Q: The target is the fibronectin type-III domain of mouse Ephrin type-A receptor 8.

Target sequence: PPSAPVNLISSVNGTSVTLEWAPPLDPGGRSDITYNAVCRRCPWALSHCEACGSGTRFVPQQTSLAQASLLVANLLAHMNYSFWIEAVNGVSNLSPEPRSAAVVNITTNQA

Starting binder sequence: SARKRRLYRILLAYFRRESGGRTAASVQQEVFDLVVRDFPQYSRQEILNVMALVTARLDREEAARTGRPPRSNNN

Folding the sequences together gives this model.
């Protein structure tokens, strides 16, 4: 499986966040890398985190991203979020090894 | 390439200036924002791609000082 994406950058703008990253240093010997994002919201300082809710928008999409960037919109204001970006290739789901993810934590601003 | 090598040196200098004893991972957001601001001739993705090489180097340097292997590098 690929190593985690590197240099995961977040740019918060109100209740949206733009995530950008660099590809894994070790792509797992393949060039067919795509990315999946996990969004958690954490009302209590990164404890007891929950799913981000169905109103959350992921542009262009949450899974099978072919690009190293993602806009996450329609987040709650003044809320803590944790975003995980994992890299996968065509054989990652055949491997017993756990996939590595980059993580960034942010706090949204007022709408 | 000369363009890539120039950006590498810029990023390395910014990391060293901004680090103050912190890890590359902990300052990368600050460094990224400054380089985007100060060097508009480079795209954001171009900066991130070269930054990955710089942070890998800095992680190896830190590991040598602390006796631990770099976490994210499988060279």

A: Every structure and outcome here is a computed prediction, and none is confirmed by experiment.

Q: The first variant is Q45M+L48D+A52Q, in the binder's third helix. Q45 hydrogen-bonds to the backbone of target W21, L48 rests against target I9, E20 and W21, and the backbone of A52 hydrogen-bonds to target N7. What happens to binding?

A: It is predicted to fall sharply, so the starting design remains the parent sequence, the one the next swaps are made on. No reliable bound arrangement emerges. Aspartate at 48 would replace a hydrophobic contact with a negative charge beside target E20, though the other swaps may share the blame.

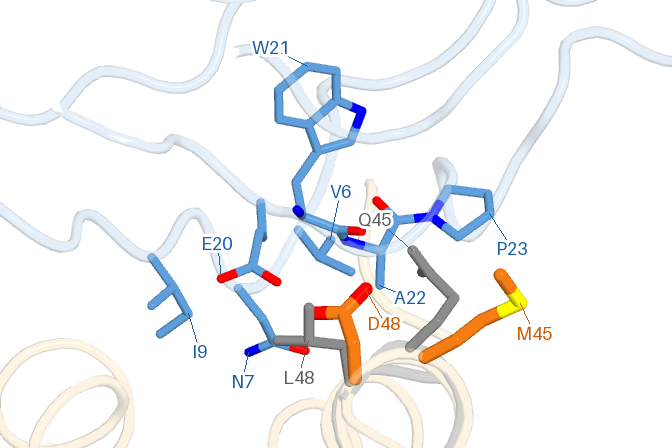
L48D and Q45M are laid onto the parent's pose near target I9, E20 and W21, with old side chains gray, new ones orange and target residues blue. Dashes in these pictures mark polar contacts in a single prediction; the discussion ignores those that don't recur across predictions.

Q: Binder F32, in the second helix, lies against target I9, while N73, in the tail loop, grazes target L25. What does F32V+N73E do to target engagement?

A: Much weaker engagement is expected, and the binder's placement becomes uncertain. Valine may be too short to cover target I9 as the ring does, but its effect is not separated from that of N73E.

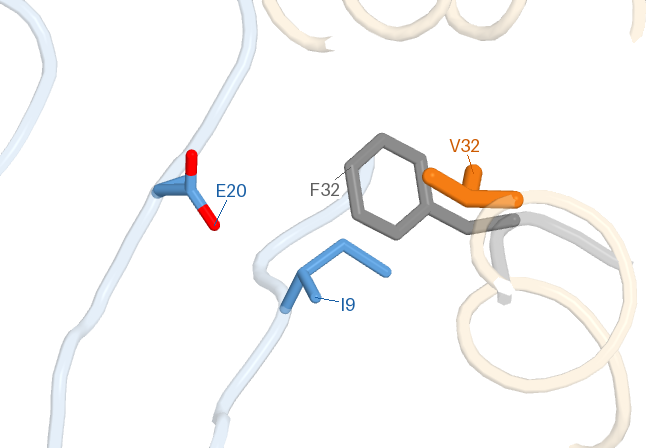
F32V is overlaid on the parent's pose beside target I9 and E20.

Q: Binder T55, in the third helix, hydrogen-bonds to target N7. In the tail, N73 brushes target L25 and N74 has no lasting contact. How does T55Y+N73H+N74I alter the interaction?

A: The modelled interaction is diminished, with no dependable pose. A bulky tyrosine may be unable to reproduce threonine's close hydrogen bond, although the tail swaps could also matter.

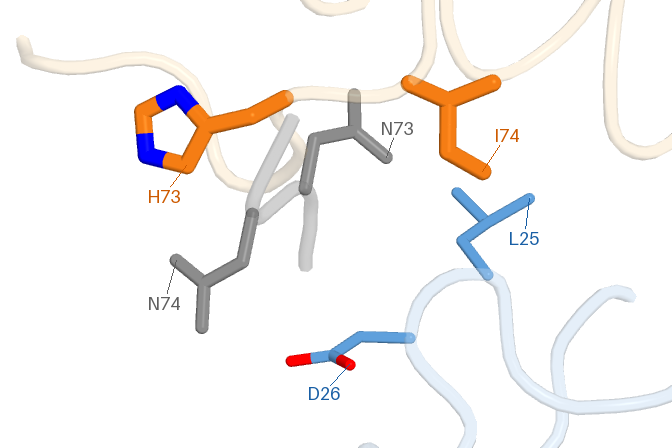
N73H and N74I are placed on the parent's pose near target L25 and D26.

Q: Is binding lower or higher after Q45I+L48H, which replaces the binder's link to the target W21 backbone and its packing against target I9, E20 and W21?

A: Far lower, by prediction, and the binder finds no settled position. Isoleucine has no side-chain group for hydrogen bonding, and histidine is more polar than leucine and differently shaped. Either could unsettle this patch.

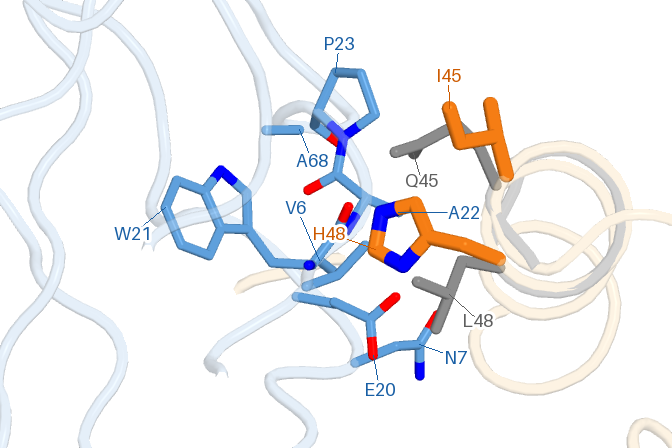
Q45I and L48H appear on the parent's pose near target E20, W21 and A22.

Q: Binder Q45 and A52 hydrogen-bond to target W21 and N7 respectively, while N74 has no regular partner. What happens to binding in the Q45F+A52L+N74T variant?

A: Computed binding drops steeply, leaving no trustworthy contacts to inspect. Phenylalanine cannot make glutamine's hydrogen bond, and leucine may crowd a spot where alanine lets the helix approach the target.

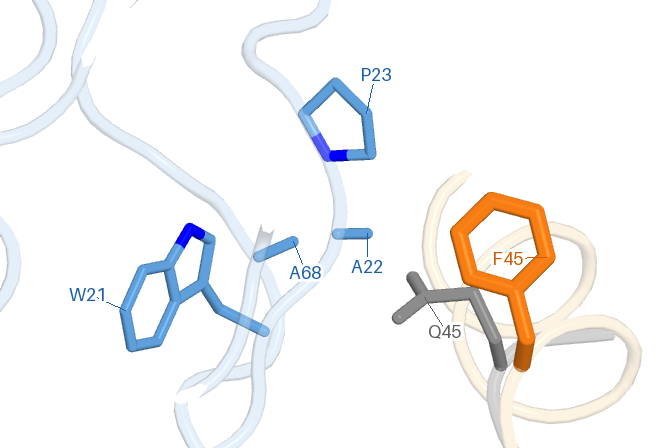
Q45F is superimposed on the parent's pose beside target W21, A22, P23 and A68.

Q: Q45W+L48F puts aromatic rings where the binder meets the target W21 backbone and the patch of target I9, E20 and W21. What is the consequence for engagement?

A: Much weaker engagement is predicted, without a well-defined complex. Position 48 stays hydrophobic, so shape or combined bulk may be the problem, but neither swap is tested alone.

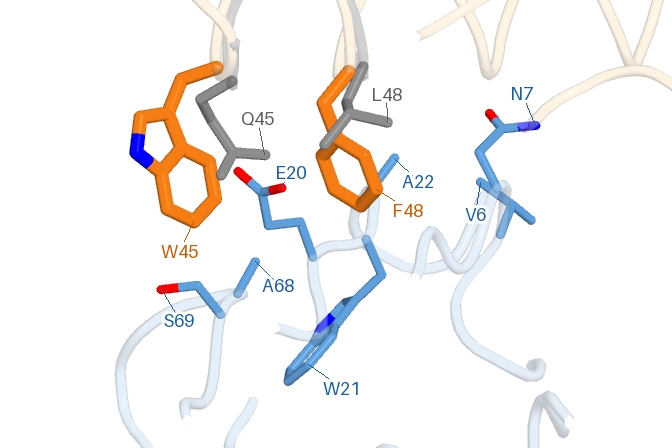
Q45W and L48F are set on the parent's pose near target E20, W21 and A68.

Q: Binder Q28, in the second helix, leans on target N7 and hydrogen-bonds to it. How does Q28Y alter the interaction?

A: The predicted interaction is greatly diminished, and no convincing pose appears. Losing glutamine's bond to target N7 may be costly in this sequence, though there are no reliable new contacts to confirm that.

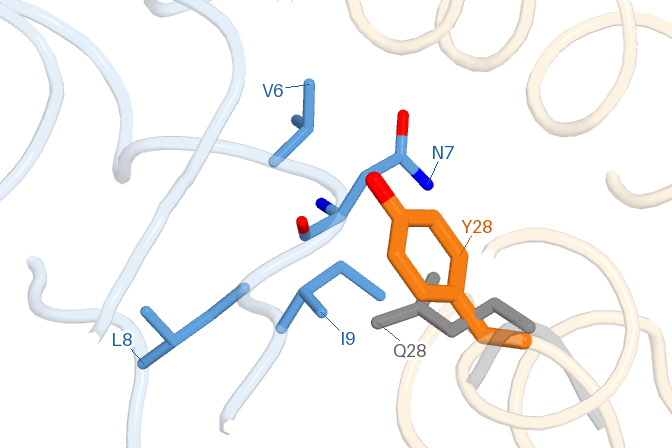
Q28Y is laid onto the parent's pose alongside target V6, N7, L8 and I9.

Q: Q28Y+F39H+N73S replaces that same contact with target N7 and changes two binder loop residues: F39, with no stable target contact, and N73, which skims target L25. Is binding lower or higher?

A: Higher, as modelled, and this becomes the parent sequence. Y28 lies across target N7, L8 and I9 and hydrogen-bonds to the L8 backbone, plausibly a good use of a broad ring with a polar tip. Yet Q28Y alone does badly, so the gain depends on F39H, N73S or both. Neither new loop residue holds the target steadily, and the contacts do not explain their contribution.

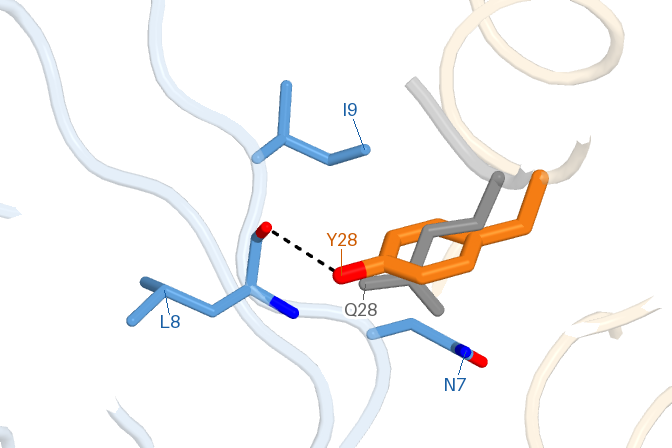
Q28Y is shown with target N7, L8 and I9.

Q: Binder Q29 touches target I9 and hydrogen-bonds to the S10 backbone. Binder R44 forms a salt bridge with target E20, and Q45 bonds to target W21. What happens to binding with Q29M+R44P+Q45R?

A: It is expected to go down severely, and the binder cannot be placed with confidence. Methionine gives up the hydrogen-bonding amide, while proline removes the charge and may distort the third helix. No single swap can be blamed.

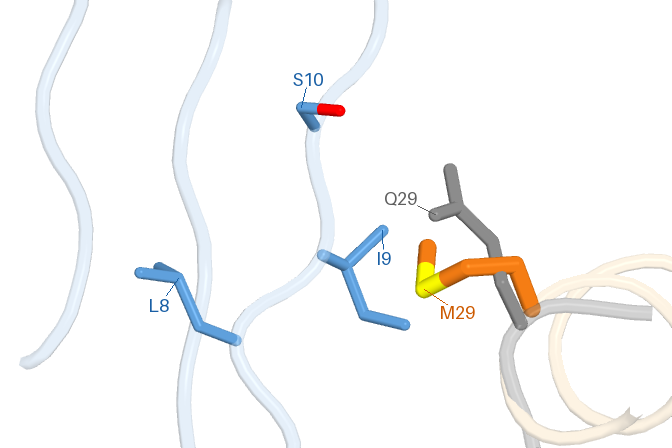
Q29M is overlaid on the parent's pose near target L8, I9 and S10.

Q: Binder R44 pairs with target E20, while A52 sits against target V6 and bonds through its backbone to target N7. What does R44L+A52G mean for engagement?

A: Weaker engagement is predicted, in a different pose. L44 now meets target R40 and W84, and G52 only grazes target N93 and R99. Losing the salt bridge may release the original site, and glycine may also loosen the helix.

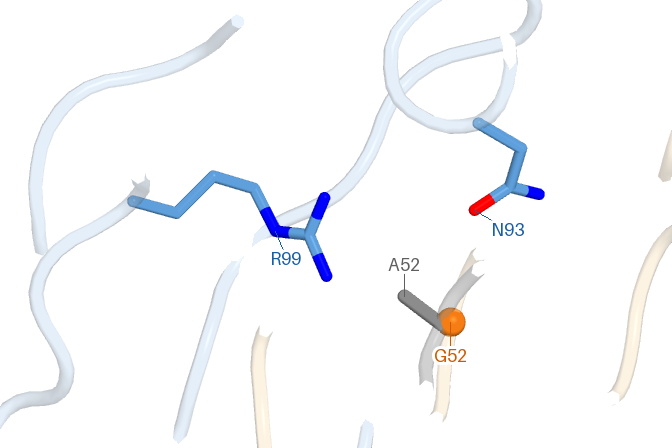
A52G is shown near target N93 and R99, with the parent laid onto the variant's pose.

Q: Binder Q45 hydrogen-bonds to the backbone of target W21. How does Q45R by itself alter the interaction?

A: The computed interaction is enhanced, and the swap joins the parent sequence. R45 keeps the bond to target W21 and also reaches the backbone of target A68. Arginine's length and hydrogen-bond donors probably let it bridge carbonyls in these loops. This suggests that the loss with Q29M+R44P+Q45R owes more to the other swaps.

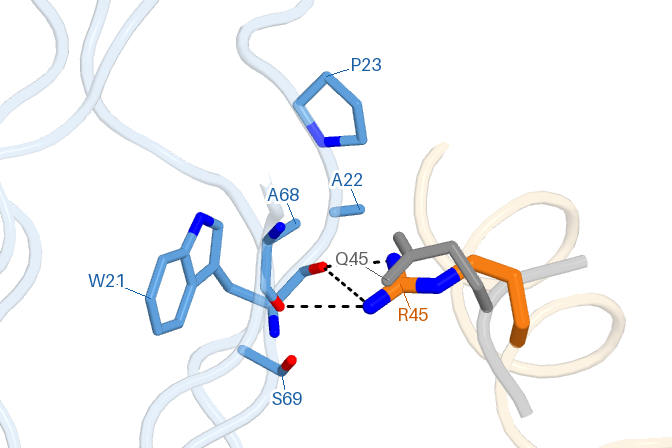
Q45R is shown among target W21, A22, P23, A68 and S69.

Q: Binder R37 has no persistent contact, R45 bonds to target W21 and A68, and N49 lightly touches target A22 and P23. Is binding lower or higher after R37K+R45Q+N49V?

A: Neither; predicted binding is essentially the same, and the parent sequence stays. Q45 retains only the bond to target W21, V49 brushes the same residues as asparagine, and K37 gains no steady partner. The other swaps may offset the lost bond to target A68, but the contacts do not show how.

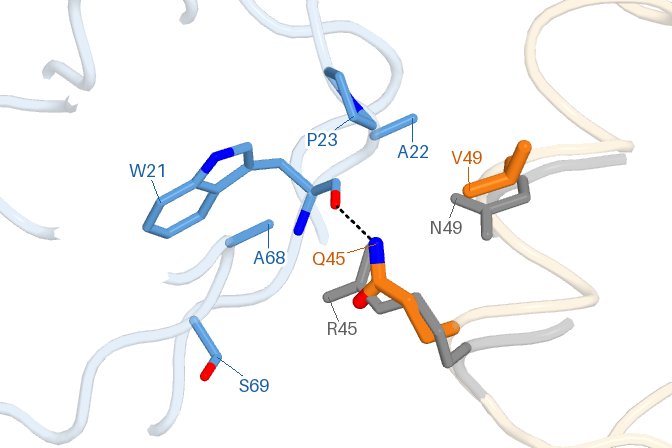
R45Q and N49V appear beside target W21, A22, P23 and A68.

Q: Neither A25, in the binder's second helix, nor S73, in its tail, contacts the target consistently. What happens to binding in the A25Q+S73M variant?

A: It is predicted to go up, and both swaps enter the parent sequence. Q25 just reaches target N7, while M73 has no stable contact. So faint a change at the interface leaves the gain unexplained.

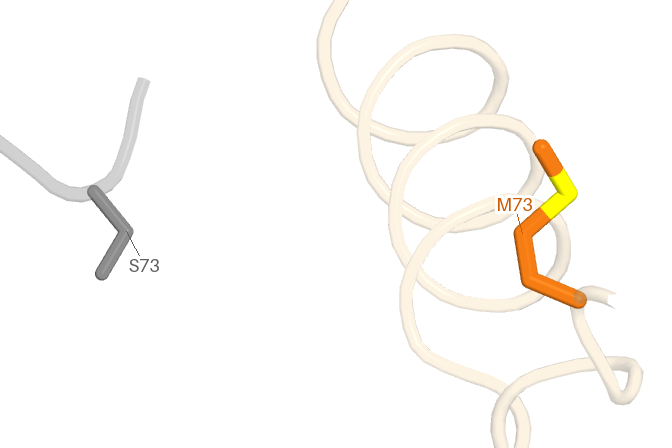
S73M is shown with the parent laid onto the variant's pose and no target residue close enough to draw.

Q: Binder N49, in the third helix, skims target A22 and P23. What is the consequence of N49D for engagement?

A: Far weaker engagement is expected, with no clear docking arrangement. The side chains are nearly the same size, so charge is the likely cause: a carboxylate may sit poorly beside this loop's nonpolar side chains and backbone carbonyls. That fits the apparent tolerance of neutral valine in R37K+R45Q+N49V.

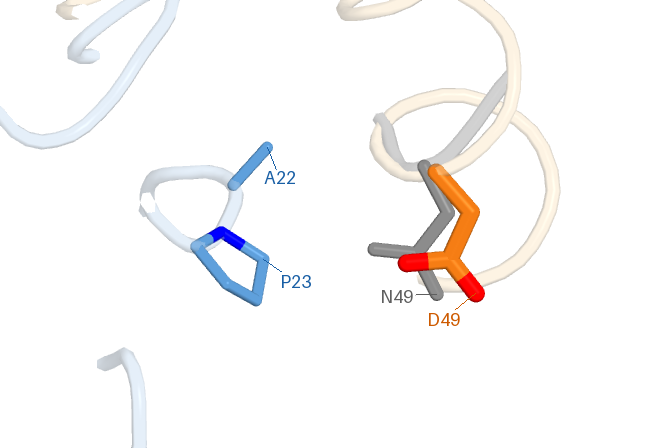
N49D is placed on the parent's pose next to target A22 and P23.

Q: Binder Y28 covers target N7, L8 and I9, and R45 links the backbones of target W21 and A68. How does Y28Q+R45Q, restoring the starting glutamines, alter the interaction?

A: The modelled interaction is greatly diminished, and the pose becomes unreliable. Since R45Q is tolerated in another combination, losing tyrosine's packing and its bond to target L8 may matter more, though this pair cannot establish that.

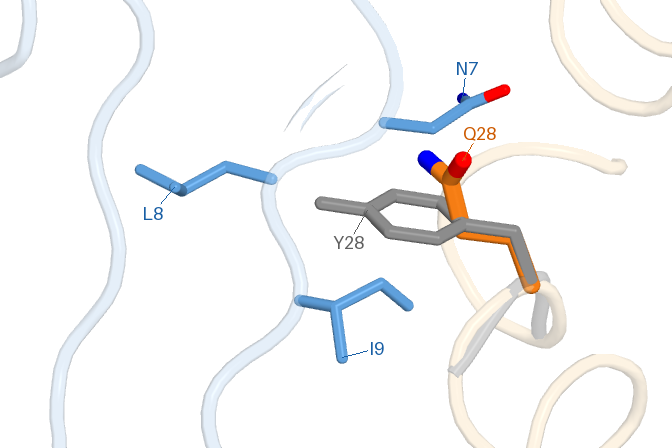
Y28Q is superimposed on the parent's pose by target N7, L8 and I9.

Q: In the parent sequence, binder R44 hydrogen-bonds to target S11 and forms the salt bridge with target E20. Is binding lower or higher after R44Y?

A: Much lower, by prediction. The binder shifts to another pose, where Y44 lies against target R40 and W84 and hydrogen-bonds to R40. The leucine variant ends up at the same residues, suggesting that arginine's pairing with target E20 helps select the original site.

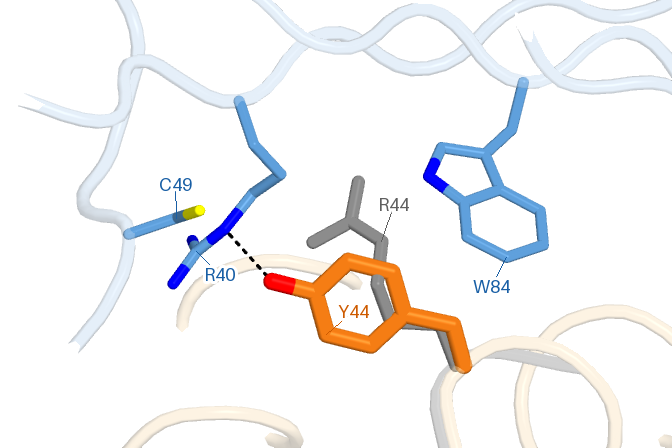
R44Y is shown near target R40, C49 and W84, with the parent laid onto the variant's pose.

Q: Binder A24, in the second helix, has no regular target contact, while Y28 spans target N7, L8 and I9 and bonds to the L8 backbone. What happens to binding with A24S+Y28Q?

A: Predicted binding falls sharply, with no settled complex. Serine could weaken the helix, but both variants that remove Y28 do badly, which points toward the tyrosine.

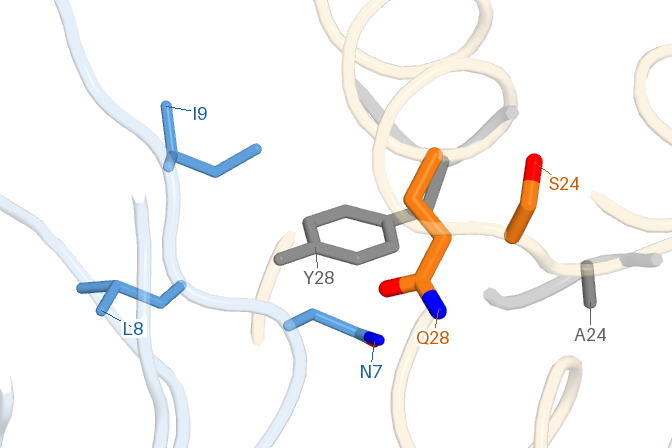
A24S and Y28Q are set on the parent's pose near target N7, L8 and I9.

Q: Which design is best overall?

A: The parent sequence carrying A25Q+Q28Y+F39H+Q45R+N73M relative to the start. It is predicted to bind far better than the starting design, with a confidently modelled interface.

Final binder sequence: SARKRRLYRILLAYFRRESGGRTAQSVYQEVFDLVVRDHPQYSRREILNVMALVTARLDREEAARTGRPPRSMNN

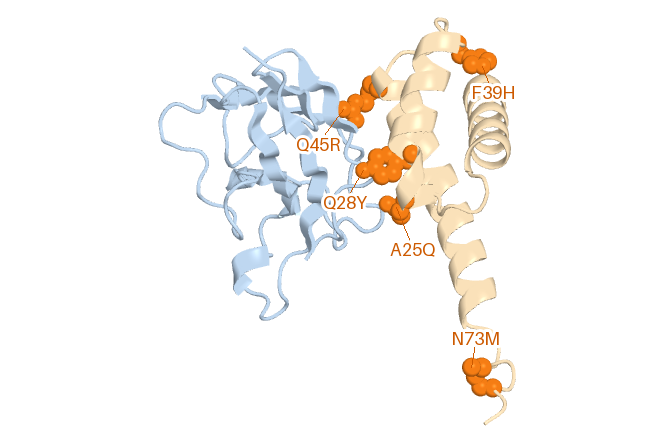
The whole final complex is shown with the target pale blue, the binder pale orange and side chains that differ from the start as orange spheres.

Q: What does this target want from a binder?

A: The predictions favor hydrophobic packing around target I9, bordered by hydrogen bonds to the target's backbone. On the binder's second helix, that means tyrosine at 28 along target N7 to I9, glutamine at 29 for the backbone of target S10, and a large hydrophobic residue such as phenylalanine at 32. The tyrosine is favored only alongside the loop swaps at 39 and 73, so they are best kept together.

On the third helix, they favor arginine at 44 for target E20 and S11, a long hydrogen-bond donor at 45 for target W21 and A68, leucine at 48, and a small alanine at 52 against target V6. Binder M51 and T55 complete the contact with target N7. The preferences at 29, 32, 48, 52 and 55 rest on combined swaps and are less certain, and 51 is never varied.

The predictions disfavor losing the positive charge at binder position 44, placing an acid at 49, and returning 28 to glutamine in the improved sequence. More tentatively, they argue against hydrophobic residues at 45, charged or aromatic ones at 48, and extra bulk at 52 or 55.